Engineer: A phenylalanine sits on a strand at the heart of this site, in the IrrE N-terminal-like domain-containing protein from Peptostreptococcaceae.

The target sequence is MNKLERLYDLAQRNDVNIHFFDLKHLNLLGVNIEKDNLPHMIFLDHSLKQNNKLHLEILAHELGHYFSTIGNNIDNSYNYRCKLNQNKIENKANGWAYEYLICEKELIKAINKNITTLTDLADYFEVSVEFFIKRLKYLALKKQMLELDKNRYLILTNLPNLYIYEDIGGHHVD

The starting minibinder is QYYLSAEGVLEMIKEDFGLSDDASSEEMLAAYRKNSDDFLKKHRDDFSDFYEEYAGDRAKEIITALIEAIIAAA

Modelled complex:
Amino acid sequence: MNKLERLYDLAQRNDVNIHFFDLKHLNLLGVNIEKDNLPHMIFLDHSLKQNNKLHLEILAHELGHYFSTIGNNIDNSYNYRCKLNQNKIENKANGWAYEYLICEKELIKAINKNITTLTDLADYFEVSVEFFIKRLKYLALKKQMLELDKNRYLILTNLPNLYIYEDIGGHHVD
Amino acid sequence: QYYLSAEGVLEMIKEDFGLSDDASSEEMLAAYRKNSDDFLKKHRDDFSDFYEEYAGDRAKEIITALIEAIIAAA
Repeated sequence: MNKLERLYDLAQRNDVNIHFFDLKHLNLLGVNIEKDNLPHMIFLDHSLKQNNKLHLEILAHELGHYFSTIGNNIDNSYNYRCKLNQNKIENKANGWAYEYLICEKELIKAINKNITTLTDLADYFEVSVEFFIKRLKYLALKKQMLELDKNRYLILTNLPNLYIYEDIGGHHVD
Repeated sequence: QYYLSAEGVLEMIKEDFGLSDDASSEEMLAAYRKNSDDFLKKHRDDFSDFYEEYAGDRAKEIITALIEAIIAAA
């Protein structure tokens, strides 16, 4: 099962209903609808059918809205008088999508397999280069570097430049 | 392929309720909420995919949620 099929299976298992609708006039590619007594609904723009990478990214974002609110009893969806709360909702949804599509452990494994350019990594994870850069920027909010194999680190402070540092003056006393 | 679009929904609302082309979201929402049963009855065929997937009352609820989201984003 490819990644997109896995996302649709995940939605089905959670009773999240996915539909297509022409959203171009709204400048949206996806809409998440949450109402009492309705199943969770996601509407995706038809253009996503012709762009599998963007389809994956947008669906993961919309599912991020669903999963980032599980276990949170506070309804933040209509607190639109507070711009900061809306940004937090979007950031949580994006964070879920980044971690689901590009798991940190799988990122380390890919780099250790010598997949080390932005284009090759983005292709490996089946996402756009822009999405991959955003994933790394999200990781950089928490870390300045990512430990790879022993003595090597992916430096996160000069994105989008990928820089692998090797610590050869290390603590080897044997 | 032709599909009913968000723009098409907004045009149907403005035409059916006699609203100007630059009607506000608040105007469109008020008109829709006042007349939703008649609107959904008149335009049932445009939403036929929803009625094929859901029981009639559930389909109406889902379509209304979509229409109100479209109006709010307009």

How do they meet?

Analyst: The structures and binding changes here all come from computation, not measurement. That phenylalanine, target F21, joins L26, I33, L38, M41 and F43 in a greasy surface covered largely by the binder's third helix. Polar target residues, including H19, D22 and K35, line its edges.

Engineer: Each round changes the best binder so far, the parent. Would A73S tighten or loosen its grip?

Analyst: Neither, the prediction suggests, so the parent stays. Near the end of helix 3, alanine grazes target L26 and serine rests against it. Both are small, which may explain the tie.

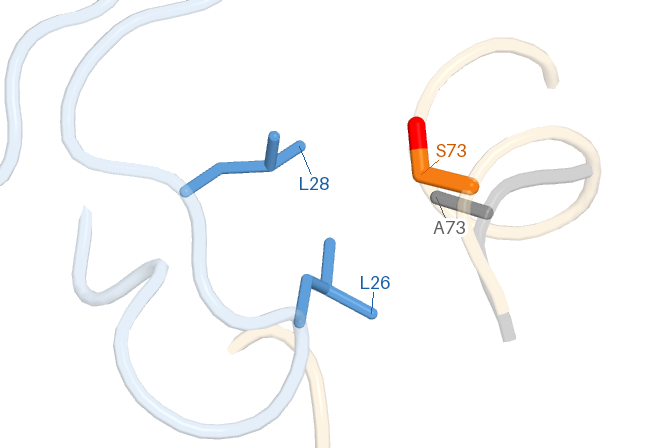
A73S beside target L26 and L28, with the old side chain gray, the new one orange and target residues blue. The close-ups each come from a single predicted structure, whose polar contacts are dashed; the text goes by what most predictions agree on, which may be fewer bonds.

Engineer: Say we put in S5N. Gain, loss or no real change?

Analyst: A predicted loss. Binder S5, in the loop before helix 1, lies against target D22. The asparagine variant has no reliable placement, so I can only infer that the larger side chain fits poorly.

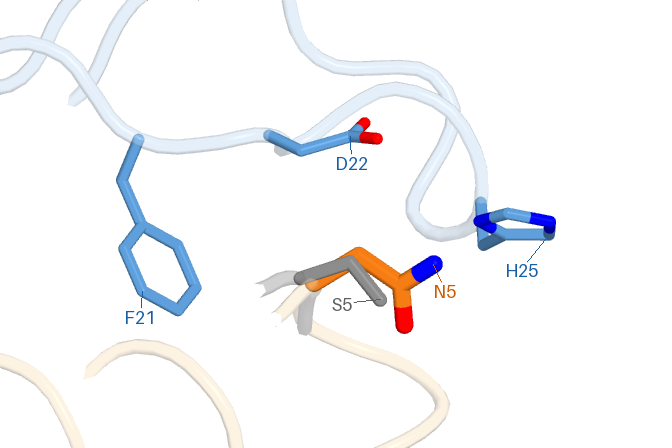
S5N with target F21, D22 and H25.

Engineer: With A6Y, F50L and R58V, does it bind more tightly or more loosely?

Analyst: Far more loosely, as modelled. In the parent, A6 touches target L26 and makes a backbone hydrogen bond with D22, F50 meets target F43, and R58 bonds to the target's N37 backbone while leaning on L38. The variant's position is uncertain, and any of these replacements could be responsible.

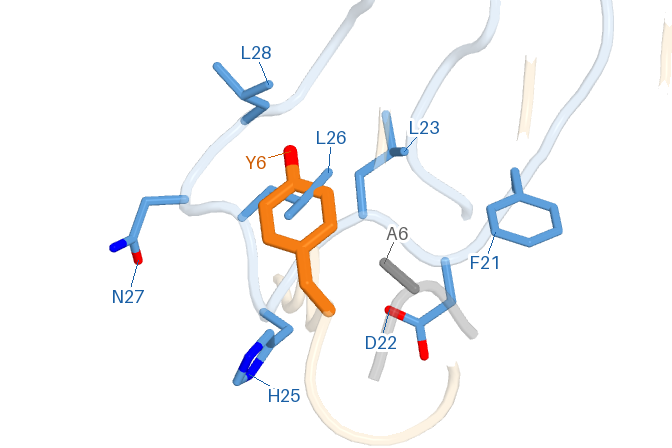
A6Y, overlaid on the parent's pose, with target F21, D22, L23, H25 and L26.

Engineer: How does Y3E with E11D and Y32F stack up against the parent?

Analyst: Ahead in the prediction, so this becomes the parent. None of the old residues holds a steady target contact, and neither does D11 or F32. E3, in the opening loop, just reaches target H46, a plausible partner for a carboxylate. That faint contact hardly explains the gain, and the credit stays shared.

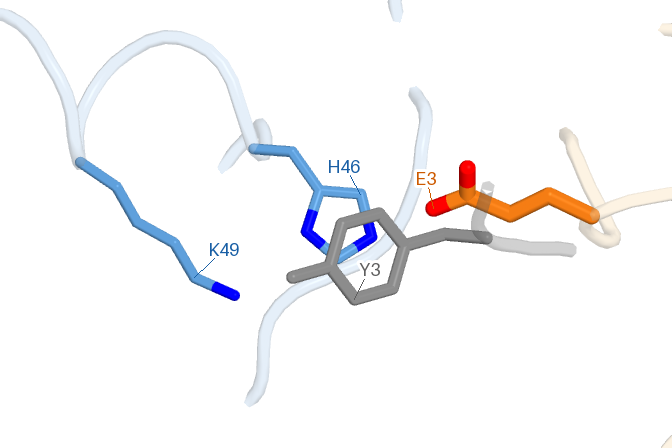
Y3E with target H46 and K49.

Engineer: Would L4F, I70F and A72V tighten or loosen the hold?

Analyst: Loosen it greatly, by the model. Binder L4 and I70 both press on target F21, I70 also meets L26, and A72 has no steady partner. Added rings might crowd F21, but no trustworthy pose emerges to confirm that.

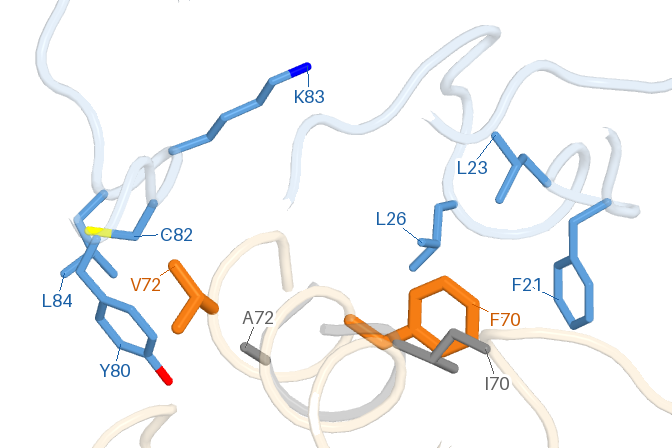
I70F and A72V with target F21, L23, L26 and Y80.

Engineer: Suppose we make E3H, L4F and A74L. Gain or loss?

Analyst: A computed loss. H3 gives up the light touch on target H46, F4 still meets target F21, and terminal L74 skims target L26 as alanine does. The extra bulk finds no new partner. Since a ring at 4 can be placed here, L4F alone probably doesn't explain the previous round's larger drop.

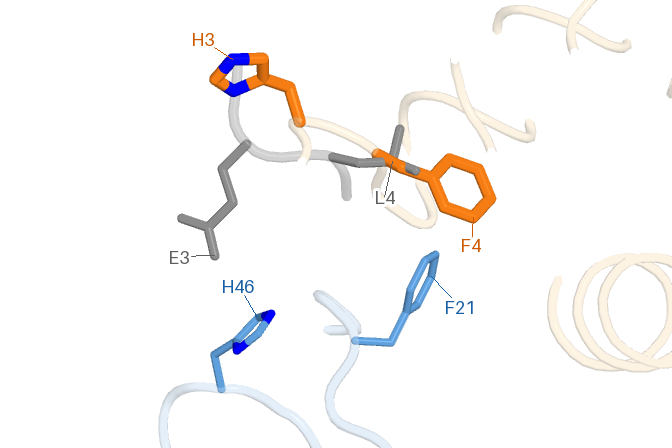
L4F and E3H with target F21 and H46.

Engineer: Is binding tighter or looser with R33N, E53D and L66I?

Analyst: Looser, the model says. In helix 2, N33 escapes arginine's like-charge approach to target K35 but loses its hydrogen bond to target Y80, and D53 loses a faint contact with target H19. In helix 3, I66 keeps target F43 but trades F21 for I33. Isoleucine branches nearer the backbone and may suit this spot less well, though it isn't tested alone.

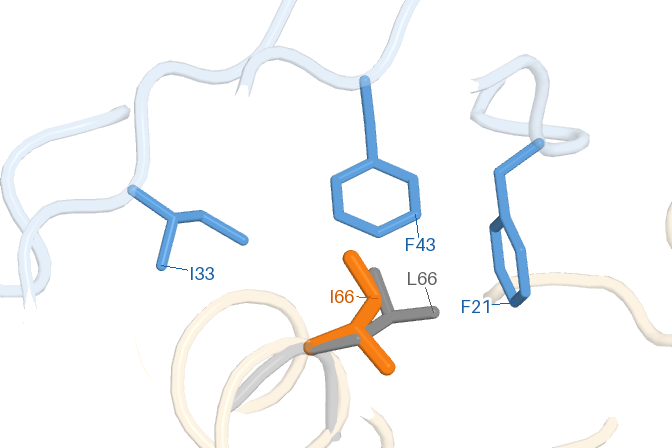
L66I with target F21, I33 and F43.

Engineer: Where does A6E stand against the parent?

Analyst: Far behind in predicted binding, with no dependable pose. Alanine's backbone bond to target D22 holds it close, with its methyl against target L26. Glutamate would bring bulk and negative charge beside an aspartate and a leucine. Considering the tyrosine variant too, I suspect there is little room.

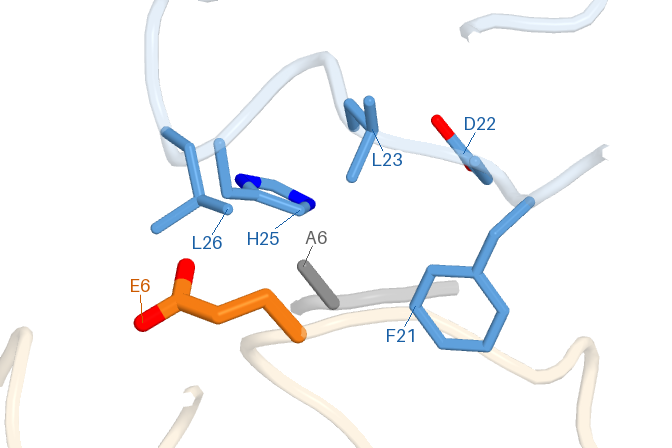
A6E with target F21, D22, L23, H25 and L26.

Engineer: Do I62L, E68K and A72G tighten or loosen the grip?

Analyst: They are expected to loosen it. L62 adds target L38 and F43 to isoleucine's contact with M41, and G72 brushes target R81. But K68 forfeits the salt bridge to target K35, as a charge reversal would. Binder Y54 also shifts its packing from target H19 to M41, and R58 loses its bond to target N37. These losses may outweigh the added packing.

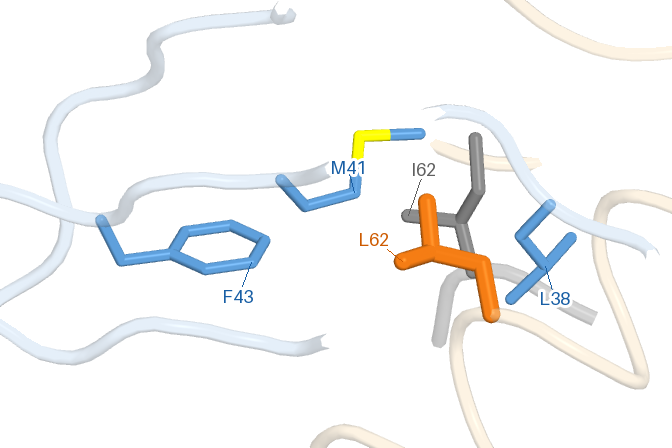
I62L with target L38, M41 and F43.

Engineer: Say we introduce Y54F, R58Y and A73V. Gain, loss or no change?

Analyst: A modelled loss. F54 still rests on target H19 but lacks the hydroxyl to bond with it. Y58 covers target L38 and P39 but drops the N37 backbone bond. V73 moves from target L26 to L28, and binder F50 picks up target F21. Again, nonpolar contact seems a poor exchange for polar bonds.

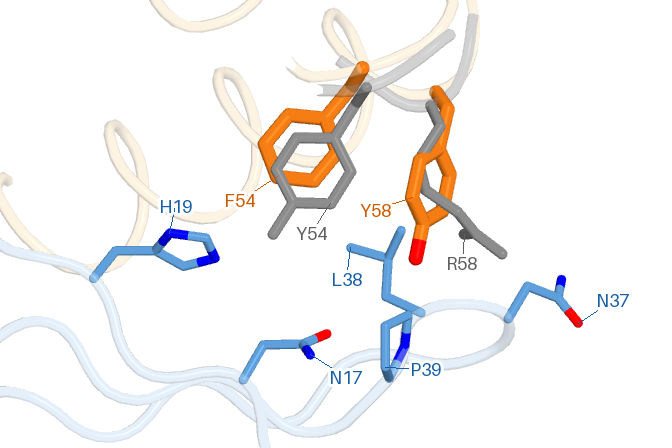
R58Y and Y54F with target N17, H19, N37, L38 and P39.

Engineer: Does S5K bind more tightly or more loosely?

Analyst: More loosely, in the prediction. Lysine lies against target D22 as serine does, but forms no salt bridge despite the opposite charge. With asparagine also losing, small size may matter more here than charge.

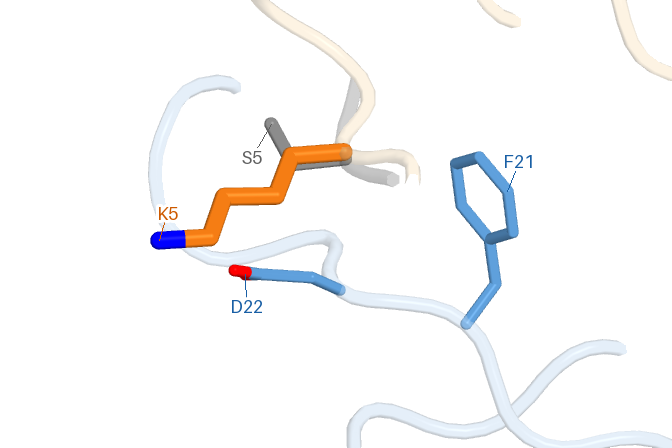
S5K with target F21 and D22.

Engineer: How does S5K compare when joined by E53K and A73G?

Analyst: It is predicted far behind the parent, and cannot be placed reliably. The original residues meet target D22, H19 and L26 respectively, the H19 contact only faintly. The drop exceeds that of S5K alone, so the other replacements probably add harm, perhaps because glycine removes packing and destabilizes helices.

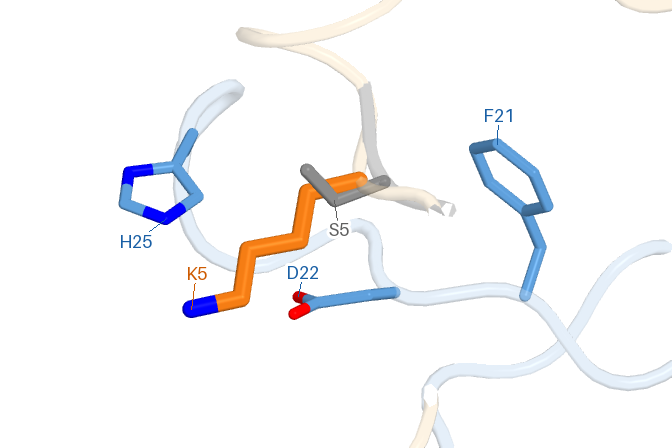
S5K with target F21, D22 and H25.

Engineer: Would E7K tighten or loosen the hold?

Analyst: Tighten it, as computed, and it carries forward. Both side chains reach from helix 1 to target H25, so the contacts don't explain the gain. Positive charge may be more comfortable near acidic target D22, but no salt bridge appears.

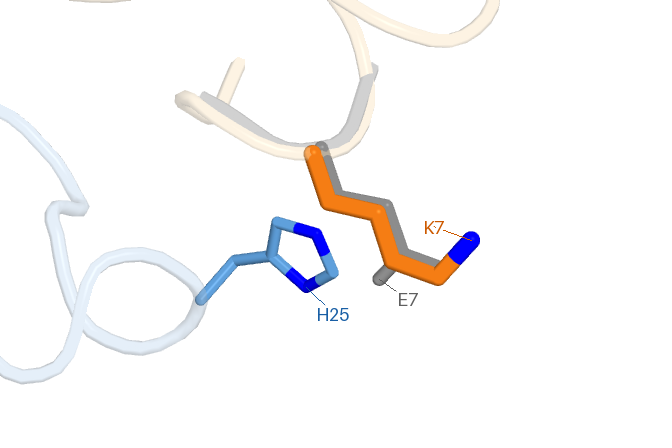
E7K with target H25.

Engineer: Suppose we add D49K, E53L and A73K. Gain or loss?

Analyst: A predicted gain, giving a new parent. In helix 2, K49 bonds to the target's F20 backbone where aspartate has no steady partner, while L53 grazes target H19 as glutamate does. K73 exchanges target L26 for L28 and V31. Lysine's amine can donate a hydrogen bond and its long stem can pack, so either lysine could be helping.

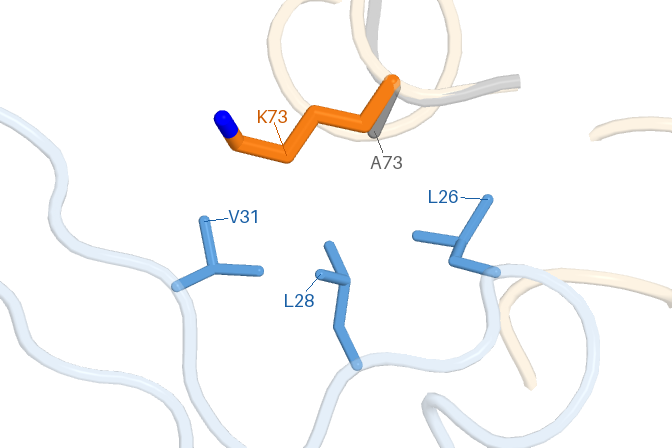
A73K with target L26, L28 and V31.

Engineer: With I62F, A65I and K73E, is binding tighter or looser?

Analyst: Much looser, by prediction. F62 keeps target M41 but swaps L38 for P39. I65 presses on target I33 and K35, which alanine only skims. E73 retains target L28 but trades V31 for L26, and binder K49 loses its bond to target F20. The bulkier helix face may shift the whole binder.

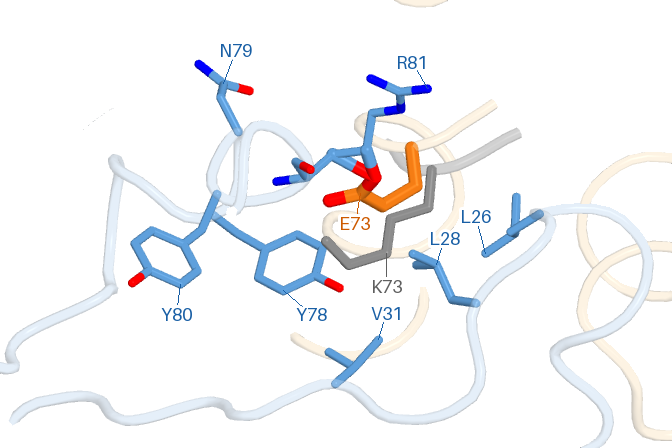
K73E with target L26, L28, V31 and Y80.

Engineer: How does E3R with R58K and E68Q stack up?

Analyst: Roughly level in the model, so the parent stands. K58 preserves both the bond to the target's N37 backbone and the packing on L38. R3 loses the hydrogen bond that E3 makes to target H46 in this parent, and Q68 reduces the salt bridge with target K35 to a light touch. Those two bonds appear dispensable, unless something offsets their loss.

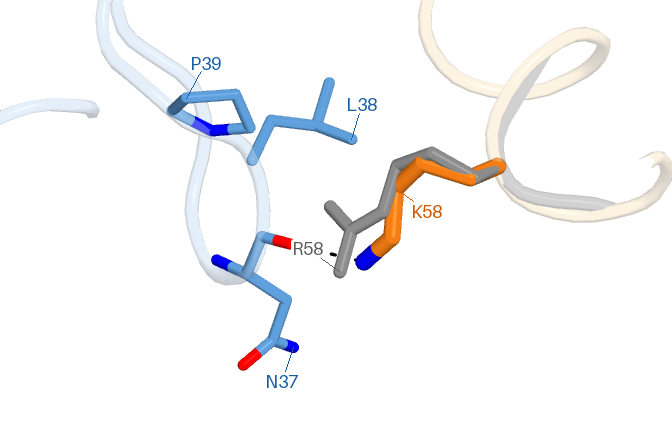
R58K with target N37, L38 and P39.

Engineer: Which design is best overall?

Analyst: The one carrying Y3E, E7K, E11D, Y32F, D49K, E53L and A73K, predicted to bind far better than the start, with a confidently modelled interface.

Its sequence is QYELSAKGVLDMIKEDFGLSDDASSEEMLAAFRKNSDDFLKKHRDDFSKFYELYAGDRAKEIITALIEAIIAKA

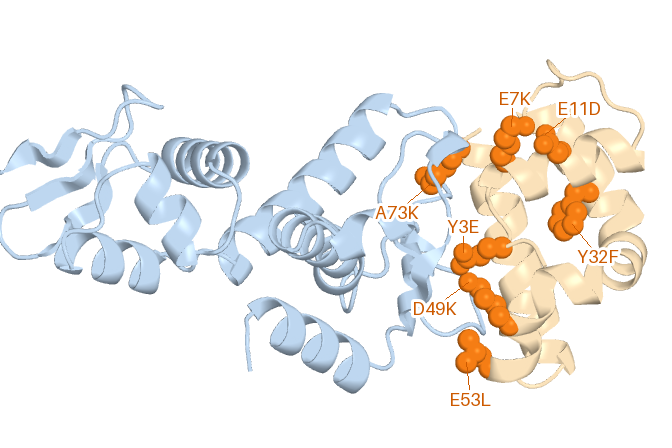
The whole final complex, with the target pale blue, the binder pale orange and side chains that differ from the start as orange spheres.

Engineer: So what does this target want from a binder?

Analyst: The predictions favor a closely fitted hydrophobic core: binder L4, L66 and I70 around target F21, F50 on target F43, I62 on target L38 and M41, and A69 on target I33. Beside target D22, they favor small residues, serine at 5 and alanine at 6, and beside target H25, lysine over glutamate at 7.

Evidence from grouped replacements is less direct, but it supports hydrogen-bond donors at the rim: binder Y54 for target N17 and H19, arginine or lysine at 58 for the target's N37 backbone, and K49 for its F20 backbone. Binder K73 lies well along target L28 and V31, while the glutamates at 3 and 68 seem negotiable. The predictions argue against enlarging binder positions 5 and 6, adding rings to the core, reversing the charge facing target K35, and giving up the rim's hydrogen bonds for more greasy contact.